Student: The target is an ESAT-6-like protein from Rhodococcus sp. EPR-157, with the sequence: MGEFAVELTDIENLVVRLRDMIDAVDRIVSELDSVASAVLSQWTGSAADAYAAAHADWLTSAHDLTVEITNVRIRAQQAQSSYVDSISTNLKMLGRI

The starting antibody Fv, numbered sequentially along each chain, is: VH: EVQLLESGGDLIQPGGSLRLSCAASGVTLRISFMSWVRQAPGKGLEWVSIIYPDGTTYYADSVKGRFTISRDNSKNTLYLQMHSLRAEDTAVYYCARVGIRLYMDVWGKGTTVTVSS VL: DIVMTQSPSFLSASVGDRVTITCRASQGIIDYLAWYQQKPGKAPKLLIQAASKLQSGVPSRFSGSGSGTEFTLTISSLQPEDFATYYCQQSLNIPATFGQGTKVEIK

Computed backbone of the complex, before any changes:
């Protein structure tokens, strides 16, 4: 009960935290995109071009980060599901359920 | 306020070429994910292409090799260059701004391409 | 490609009805699901992103739920302006794919 329940609770907490992280990234990027677009609408020249290129690379990296966090979410949910299924299968084999 | 306005749709014969434009205001395309989505008459939505902020591009299999997405950062304009047009390319073409989680949060009004002999 | 399947394809309802539209993904997409509304002759409009996050300016009678492979869009009390075609879209992978649409008509 205690050790098993603590392990499942830790996995559940991780899945929630990963969702919250993606939500935070999404919000931050949306806010920064709005500010960056406003600045670049009135700023021109080689310095503005360098900034825009760096921002574009950062935004692409932020997308890639959300993909990697999503992959971790998938793996955590699969691990949780497989662990629960394995326990259920063992109980059925023992003829208890 | 982000606004997208497509143009360049026309009636064209099979095998022909067309370039669609999408003029943007209130957003800087060089730091945006931008996409083309089309809708054949009486049909659903079909994704066509996307360009990433870093310039990386992807295409639907149905248009790969025939269509090219690009942008002109100095004009803040997105393009779809279409070659070897077919009857099944007949559709309203929309440009759209895309968020980092690939949702299309701003759409243009659409421009109509008709491919007919 | 991730195939998105909507049901029903057509839905006839009266003003004030509670309407539910279902969208299924051919594989797990977590919460990477958007809902769009499209009126005749108009461009689609984003209603909901991330399965349940309502876009600014969208009435609170719209709600989304689900995760994994099955998702719902609910309109709690249908209004005259809600008669439209609704599309779901997965945004987990490229190519982005849409459901075939659900047309909500007046009864």
């Amino acid at each position: 009960m205690g050790e098993f329940a603590v392990e499942l609770t830790d996995i559940e907490n991780l899945v929630v935290r990963l969702r919250d992280m993606i939500d935070a990234v999404d919000r931050i990027v949306s806010e920064l995109d709005s500010v960056a677009s406003a600045v670049l609408s009135q700023w021109t020249g080689s310095a503005a071009d360098a900034y825009a290129a760096a921002h574009a690379d950062w935004l692409t990296s932020a997308h890639d980060l959300t993909v990697e966090i999503t992959n971790v979410r998938i793996r955590a949910q699969q691990a949780q599901s497989s662990y629960v299924d394995s326990i259920s299968t063992n109980l059925k084999m023992l003829g208890r359920i | 306020e982000v606004q997208l306005l497509e143009s360049g749709g026309d009636l064209i014969q099979p095998g022909g070429s067309l370039r669609l434009s999408c003029a943007a205001s209130g957003v800087t395309l060089r730091i945006s994910f931008m996409s083309w989505v089309r809708q054949a008459p009486g049909k659903g939505l079909e994704w066509v292409s996307i360009i990433y902020p870093d310039g990386t591009t992807y295409y639907a299999d149905s248009v790969k090799g025939r269509f090219t997405i690009s942008r002109d950062n100095s004009k803040n304009t997105l393009y779809l260059q279409m070659h070897s047009l077919r009857a099944e390319d007949t559709a309203v073409y929309y440009c759209a701004r895309v968020g980092i989680r690939l949702y299309m949060d701003v759409w243009g009004k659409g421009t109509t391409v008709t491919v007919s002999s | 490609d991730i195939v998105m399947t909507q049901s029903p394809s057509f839905l006839s309802a009266s003003v004030g009805d509670r309407v539910t539209i279902t969208c299924r993904a051919s594989q797990g997409i977590i919460d990477y699901l958007a809902w769009y509304q499209q009126k005749p002759g108009k461009a689609p409009k984003l209603l909901i992103q991330a399965a349940s996050k309502l876009q600014s300016g969208v009435p609170s009678r719209f709600s989304g739920s689900g995760s994994g492979t099955e998702f719902t869009l609910t309109i709690s009390s249908l209004q005259p302006e809600d008669f439209a075609t609704y599309y779901c879209q997965q945004s987990l992978n490229i190519p982005a794919t849409f459901g075939q649409g659900t047309k909500v008509e007046i009864k």

Tutor: Every structure and binding effect here is computed, and none has been measured.

Student: With H: and L: marking the heavy and light chains, and target residues unprefixed, what does H:R30E + H:L102I do?

Tutor: H:R30, in CDR-H1, forms a salt bridge and hydrogen bond with D49 and rests on A52, while H:L102, in CDR-H3, contacts H63. The pair is predicted to be tolerated, with no real gain, so the start remains the incumbent. Glutamate loses D49 but keeps A52, and isoleucine still meets H63. That salt bridge appears dispensable here.

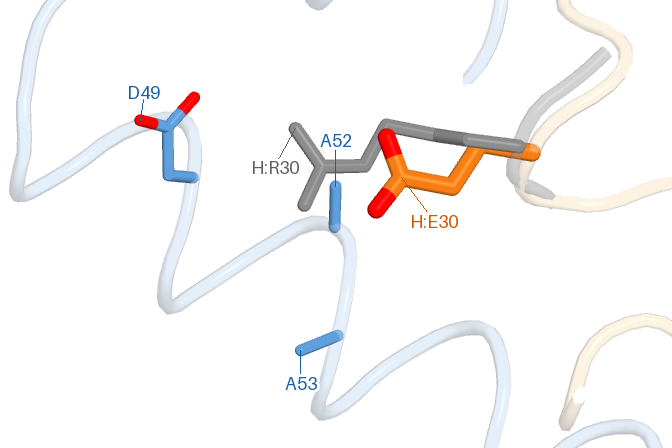
H:R30E beside D49, A52 and A53, with the old side chain gray, the new one orange and target residues blue. Each close-up shows one of several predicted models, with close polar atoms joined by dashes; only those that persist from model to model count as bonds in the text.

Student: What about H:I100Y?

Tutor: H:I100, in CDR-H3, lies against D26, V29 and H63, and its backbone hydrogen-bonds to H63. Predicted affinity is essentially unchanged, so the edit is not kept. Tyrosine extends to V25, A62 and T66 and hydrogen-bonds to D26, but H:F33 and H:Y52 lose H63. The gains and losses may cancel.

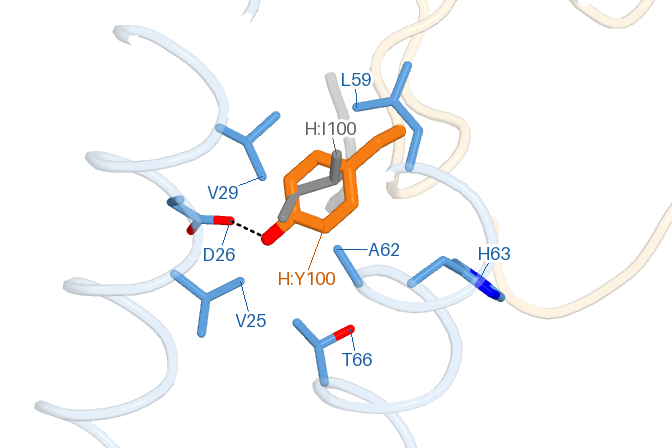
H:I100Y with D26, V29, H63 and neighboring target residues.

Student: And L:Y32H, in CDR-L1?

Tutor: L:Y32 sits against T70 and hydrogen-bonds to it. The edit is predicted to improve binding, and this candidate becomes the incumbent. Histidine makes the same contacts, so they do not explain the gain. Its smaller polar ring may simply fit better.

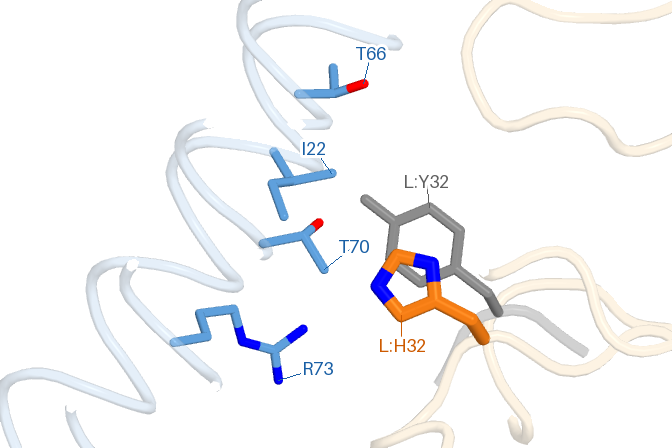
L:Y32H with I22, T66, T70 and R73.

Student: How does H:R30Q + L:D31F fare?

Tutor: H:R30 pairs with D49 and touches A52, and L:D31 pairs with R73. Computed binding goes down sharply, and the incumbent stays. No reliable bound structure emerges. Neither replacement can form a salt bridge, but since glutamate was tolerated at H:30, I suspect the bulky phenylalanine or the combined loss.

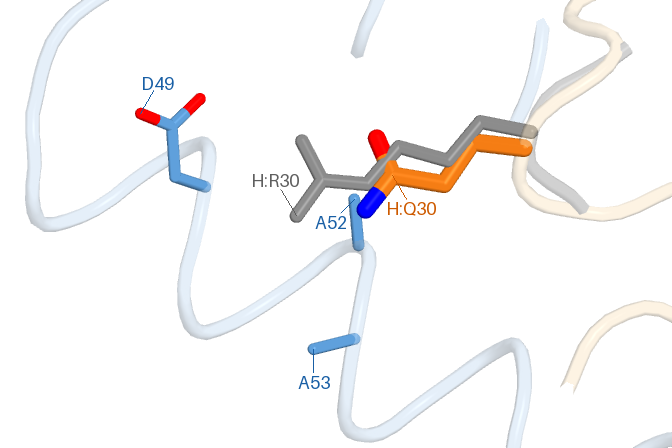
H:R30Q with D49, A52 and A53.

Student: What happens with H:T28S + H:I100L?

Tutor: H:T28 contacts S37 and L40, and H:I100 now contacts V25, V29 and H63. These edits are predicted to be tolerated, without displacing the incumbent. Serine gives up L40 but hydrogen-bonds to S37 through its backbone, while leucine adds A62 and T66. Such conservative swaps probably preserve the overall fit.

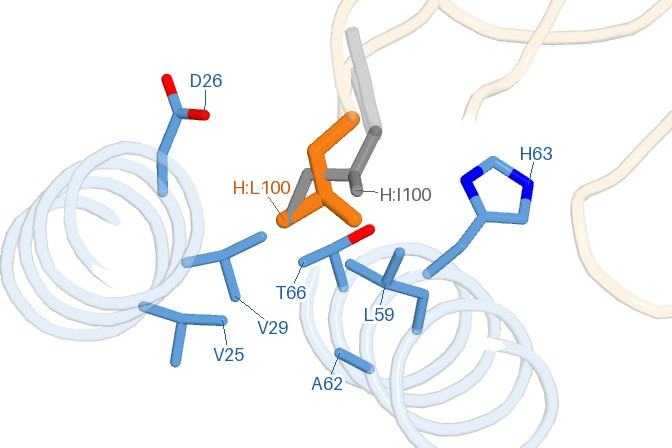
H:I100L with V25, V29, A62, H63 and T66.

Student: What does adding a hydroxyl with H:F33Y do?

Tutor: H:F33, in CDR-H1, packs against L59 and H63. The edit is predicted to impair binding and is dropped. Tyrosine keeps H63 and hydrogen-bonds to the L59 backbone, and H:D54 gains a bond to T60, but the packing on L59 disappears. Nonpolar contact seems worth more here than an added hydrogen bond.

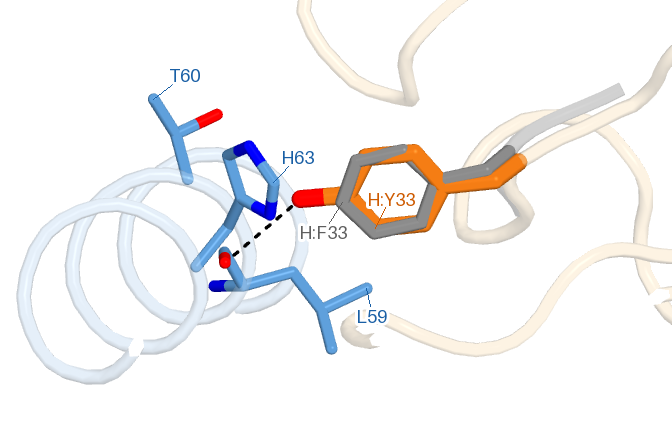
H:F33Y with L59, T60 and H63.

Student: And H:Y52R + L:D31T?

Tutor: H:Y52, in CDR-H2, both leans on and hydrogen-bonds to H63, while L:D31 has its salt bridge to R73. Predicted affinity decreases, so neither edit is kept. Arginine leaves H63 to pair with D64, and threonine only grazes R73. The new salt bridge apparently cannot repay the losses, though either edit could be responsible.

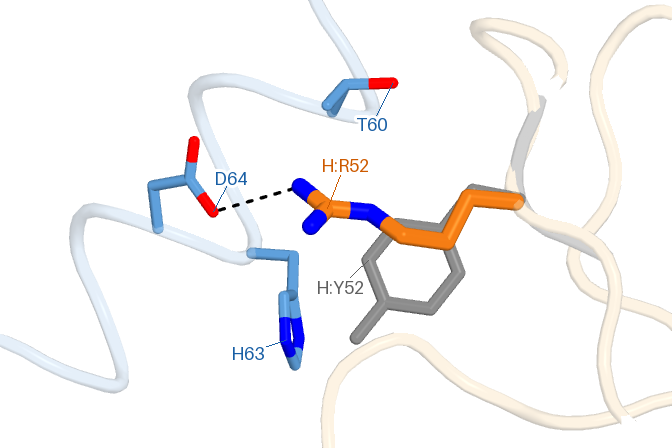
H:Y52R with T60, H63 and D64.

Student: What about H:P53K + H:I100V?

Tutor: H:P53 nestles against A56 and L59, and H:I100 covers V25, V29 and H63. The pair is predicted to be severely damaging and is discarded. The binding arrangement is too uncertain to read contacts from. A long, charged lysine may not fit against the helix, and valine may leave a gap.

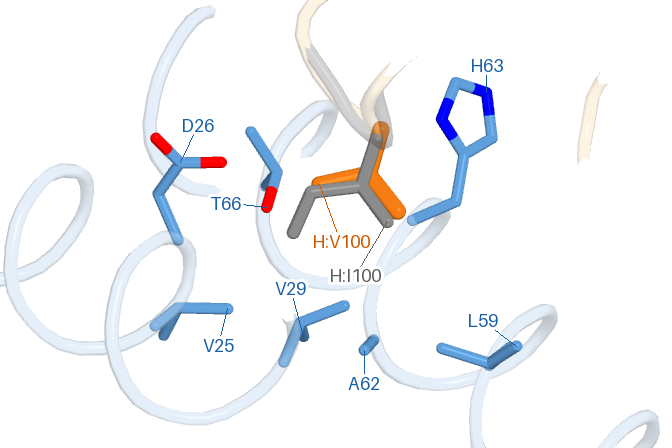
H:I100V with V25, V29, H63 and nearby target residues.

Student: How does H:D54N + L:K53R compare?

Tutor: H:D54 touches T60, with a hydrogen bond from its backbone, and L:K53, in CDR-L2, pairs with D23. Computed binding holds about level, as does the incumbent's place. Asparagine keeps the T60 contact without the bond, while arginine reaches both D23 and D26. Either the changes offset each other or neither matters much.

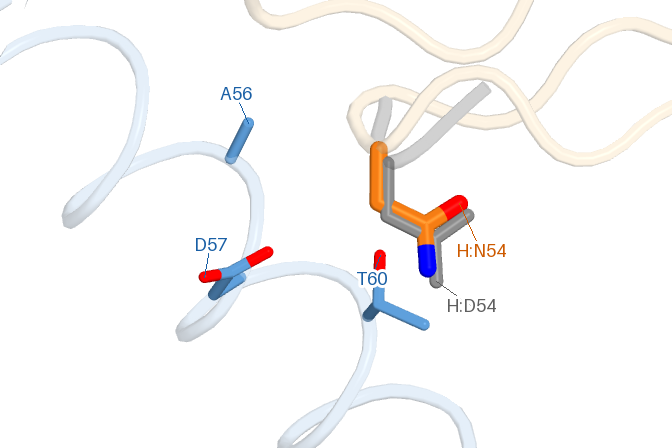
H:D54N with A56, D57 and T60.

Student: What does H:I100Y + L:L92V give?

Tutor: H:I100 has its contacts with V25, V29 and H63, while L:L92, in CDR-L3, only brushes T70. The pair is predicted to stabilize the complex, and both edits enter the incumbent. Tyrosine spans V29, L59, A62, H63 and T66, hydrogen-bonds to the side chain and backbone of D26, and retains the backbone bond to H63. Valine meets I74, although H:T28 loses S37 and L40.

Student: So which edit earns the credit?

Tutor: That is unresolved. Tyrosine alone was neutral, but that was before L:Y32H. This time H:F33 and H:Y52 keep H63, so the light-chain edits may help the ring settle without displacing them.

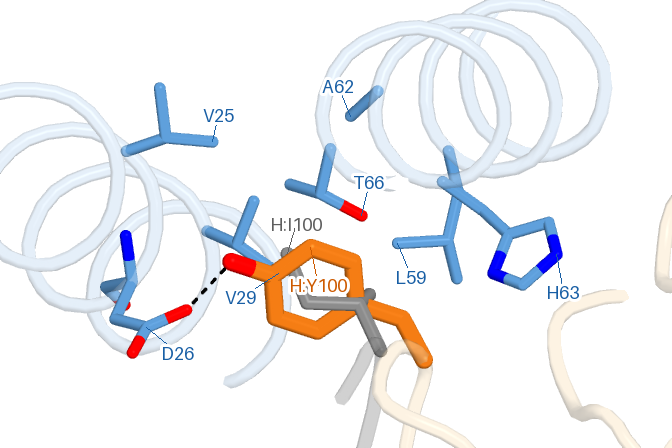
H:I100Y with D26, V29, L59, A62, H63 and T66.

Student: And H:R30F + H:R101M?

Tutor: In this incumbent H:R30 touches only A52, while H:R101, in CDR-H3, forms a salt bridge with D26 and contacts T66. Computed binding goes down, and the candidate is set aside. Phenylalanine keeps A52, and methionine lies against I22 and T66. Losing the charge pair with D26 is a plausible cause, though the edits are not separated.

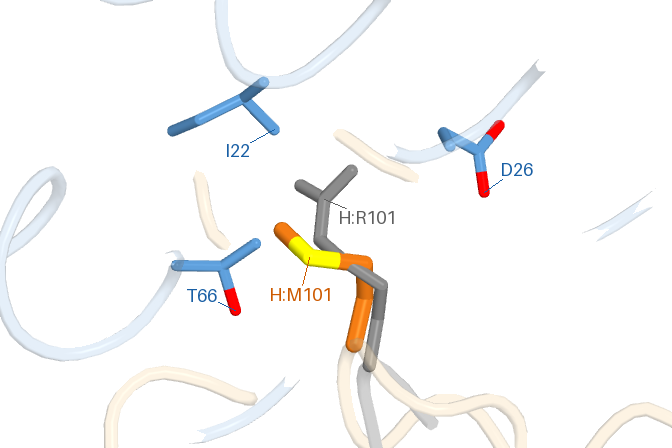
H:R101M with I22, D26 and T66.

Student: What about H:R101L + L:D31N?

Tutor: H:R101 again starts on D26 and T66, and L:D31 is here only loosely against R73. This candidate is predicted to impair binding, leaving the incumbent in place. Leucine contacts I22 and D26, asparagine skims R19 and R73, and H:Y100 loses its bond to the D26 side chain. As with methionine, a nonpolar residue seems a poor partner for that aspartate, though asparagine may contribute.

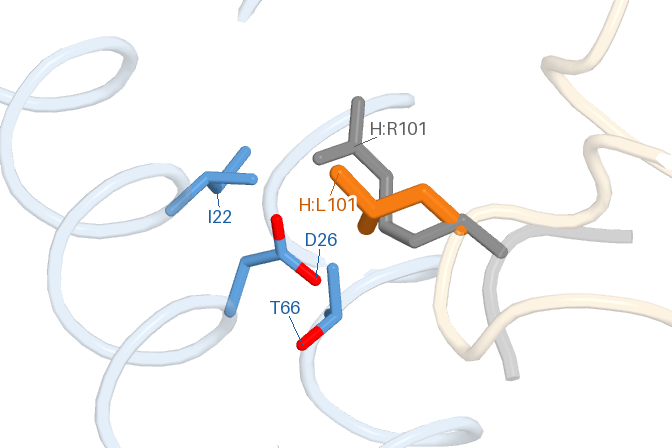
H:R101L with I22, D26 and T66.

Student: How does H:L29I + H:P53S do?

Tutor: H:L29 has no lasting contact with the target, and H:P53 rests on A56 and L59. Predicted affinity increases, making this the incumbent. Serine keeps those contacts and adds hydrogen bonds to the A56 backbone and to both the backbone and side chain of T60. H:F33 also gains T60. A small hydroxyl plausibly suits this close approach to the helix, but isoleucine, though still without steady target contact, could help shape CDR-H1.

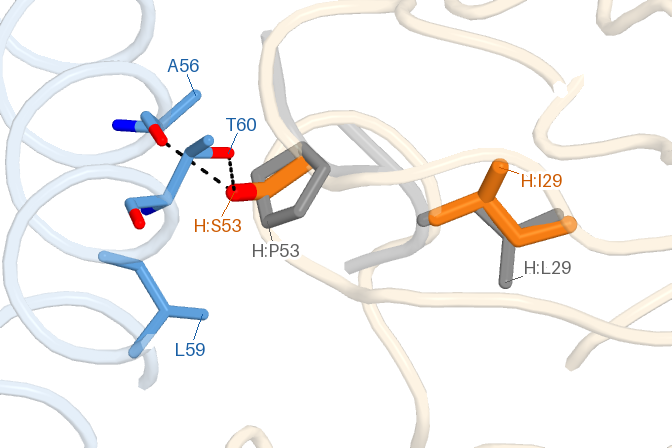
H:P53S + H:L29I with A56, L59 and T60.

Student: What follows from H:Y52L + H:S53N?

Tutor: H:Y52 holds H63, and H:S53 has its hydrogen bonds to A56 and T60, plus contact with L59. The pair is predicted to destabilize the complex greatly and is rejected. Leucine finds no steady partner, asparagine retains only A56, and H:F33 loses T60 and H63. The light chain gains contacts with D26, V67 and T70, suggesting that the binder shifts as CDR-H2 loses its grip.

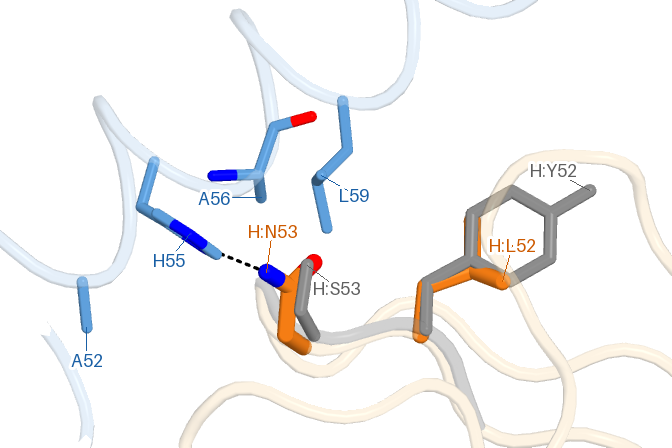
H:S53N + H:Y52L with A52, H55, A56 and L59, the old binder overlaid on the new pose.

Student: And H:R30D by itself?

Tutor: H:R30 once more pairs with D49 and lies against A52. The edit is predicted to be damaging, so arginine stays. Aspartate loses D49 and makes only faint contact with A52 and A56. Charge reversal alone is an incomplete explanation, because glutamate was tolerated in an earlier pair. The shorter side chain may also cover A52 too poorly.

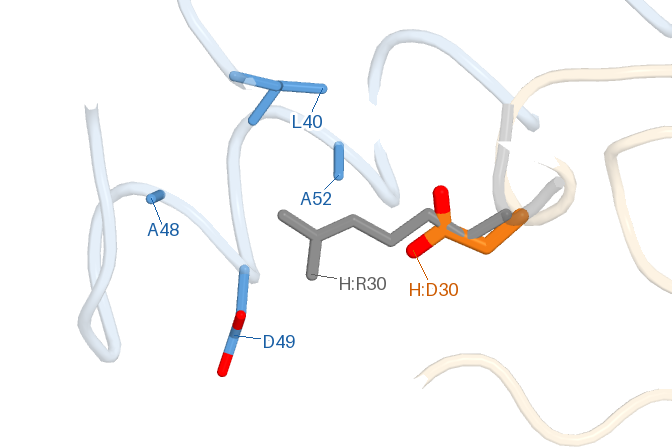
H:R30D with L40, A48, D49 and A52.

Student: What about H:I31T + H:F33Y?

Tutor: H:I31 sits among A36, L40, A52 and H55, and H:F33 covers L59, T60 and H63. Predicted affinity decreases steeply, and the incumbent stands. There is no dependable model of this complex. Tyrosine was already unfavorable alone, and threonine probably compounds the problem by bringing a hydroxyl into a largely nonpolar patch.

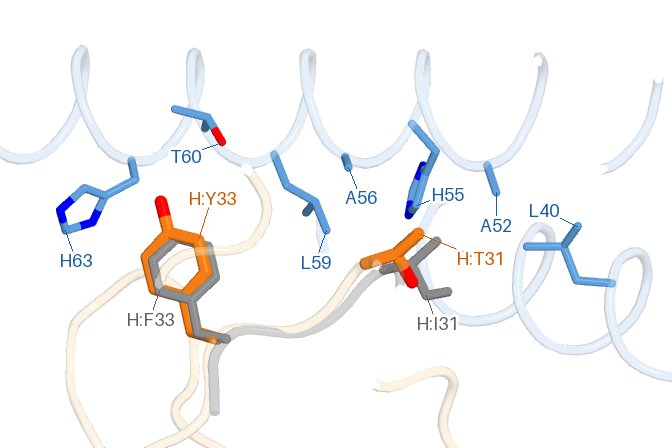
H:I31T + H:F33Y with L40, A52, H55, L59 and H63.

Student: How does H:S53L + L:I30S fare?

Tutor: H:S53 hydrogen-bonds to A56 and T60 and touches L59, while L:I30 lies against R73 and I74. Computed binding goes down a long way, so both edits are dropped. Leucine keeps A56 and L59 but loses the hydrogen bonds, and serine keeps only I74. H:F33 loses T60 and H63, and H:Y52 its bond to H63. Crowding at H:53 would fit the lysine and asparagine results too, although each came with a second edit.

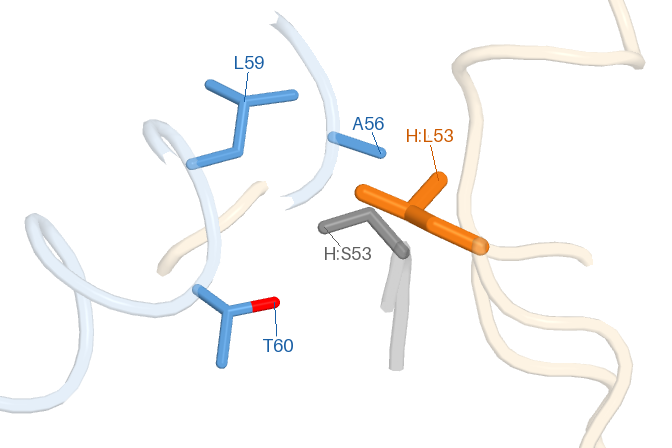
H:S53L with A56, L59 and T60.

Student: And H:Y100R?

Tutor: H:Y100 stretches from V25, D26 and V29 across to L59, A62, H63 and T66. The edit is predicted to impair binding heavily and is not kept. Arginine forms a salt bridge with D26 and touches V29 and S30, but abandons the stretch from L59 to T66. This position seems to need an uncharged side chain that packs against both helices, which a salt bridge cannot replace.

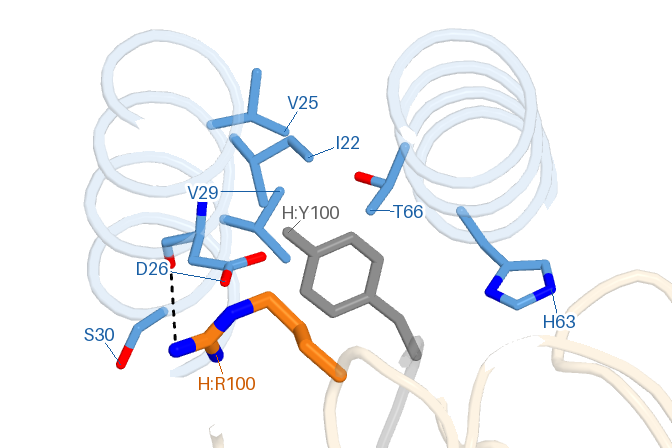
H:Y100R with V25, D26, V29, S30, H63 and T66.

Student: Which design comes out best overall?

Tutor: The one carrying H:L29I + H:P53S + H:I100Y + L:Y32H + L:L92V. Its predicted binding is far better than the start's, though the modelled interface is only moderately certain. Its sequence is: VH: EVQLLESGGDLIQPGGSLRLSCAASGVTIRISFMSWVRQAPGKGLEWVSIIYSDGTTYYADSVKGRFTISRDNSKNTLYLQMHSLRAEDTAVYYCARVGYRLYMDVWGKGTTVTVSS VL: DIVMTQSPSFLSASVGDRVTITCRASQGIIDHLAWYQQKPGKAPKLLIQAASKLQSGVPSRFSGSGSGTEFTLTISSLQPEDFATYYCQQSVNIPATFGQGTKVEIK

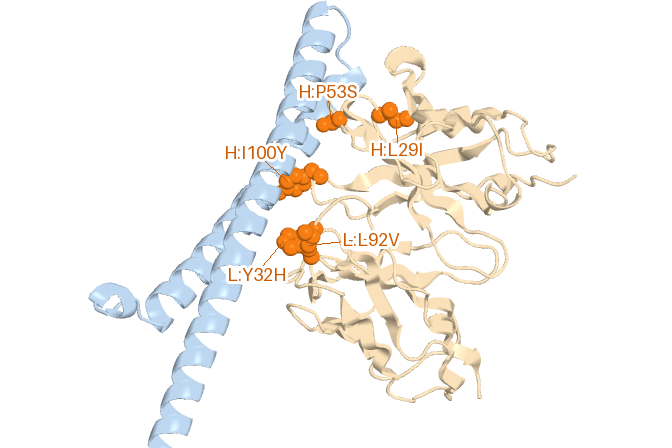
The final complex, with the target pale blue, the binder pale orange and side chains that differ from the start as orange spheres.

Student: What does this target want from a binder?

Tutor: The predictions favor close packing along its helices, supported by well-placed hydrogen bonds. At the center, H:F33 and H:Y52 supply aromatic rings around H63, and H:100 supplies a sizable uncharged side chain between V29 and H63, with tyrosine also bonding to D26. Nonpolar H:I31 covers the patch around L40 and A52, and a small residue at H:53, serine in the best design, fits against A56 and T60. Histidine is favored over tyrosine at L:32, beside T70.

They also lean toward keeping H:R101 opposite D26, and L:I30 and L:D31 near R73, though that evidence comes from paired edits. H:28, H:54, H:102 and L:53 accept conservative swaps.

The clearest things to avoid are aspartate at H:30, tyrosine at H:33 and arginine at H:100, with larger residues at H:53 also suspect. In these models, a new salt bridge or hydrogen bond does not pay when it costs the packing around L59 and H63.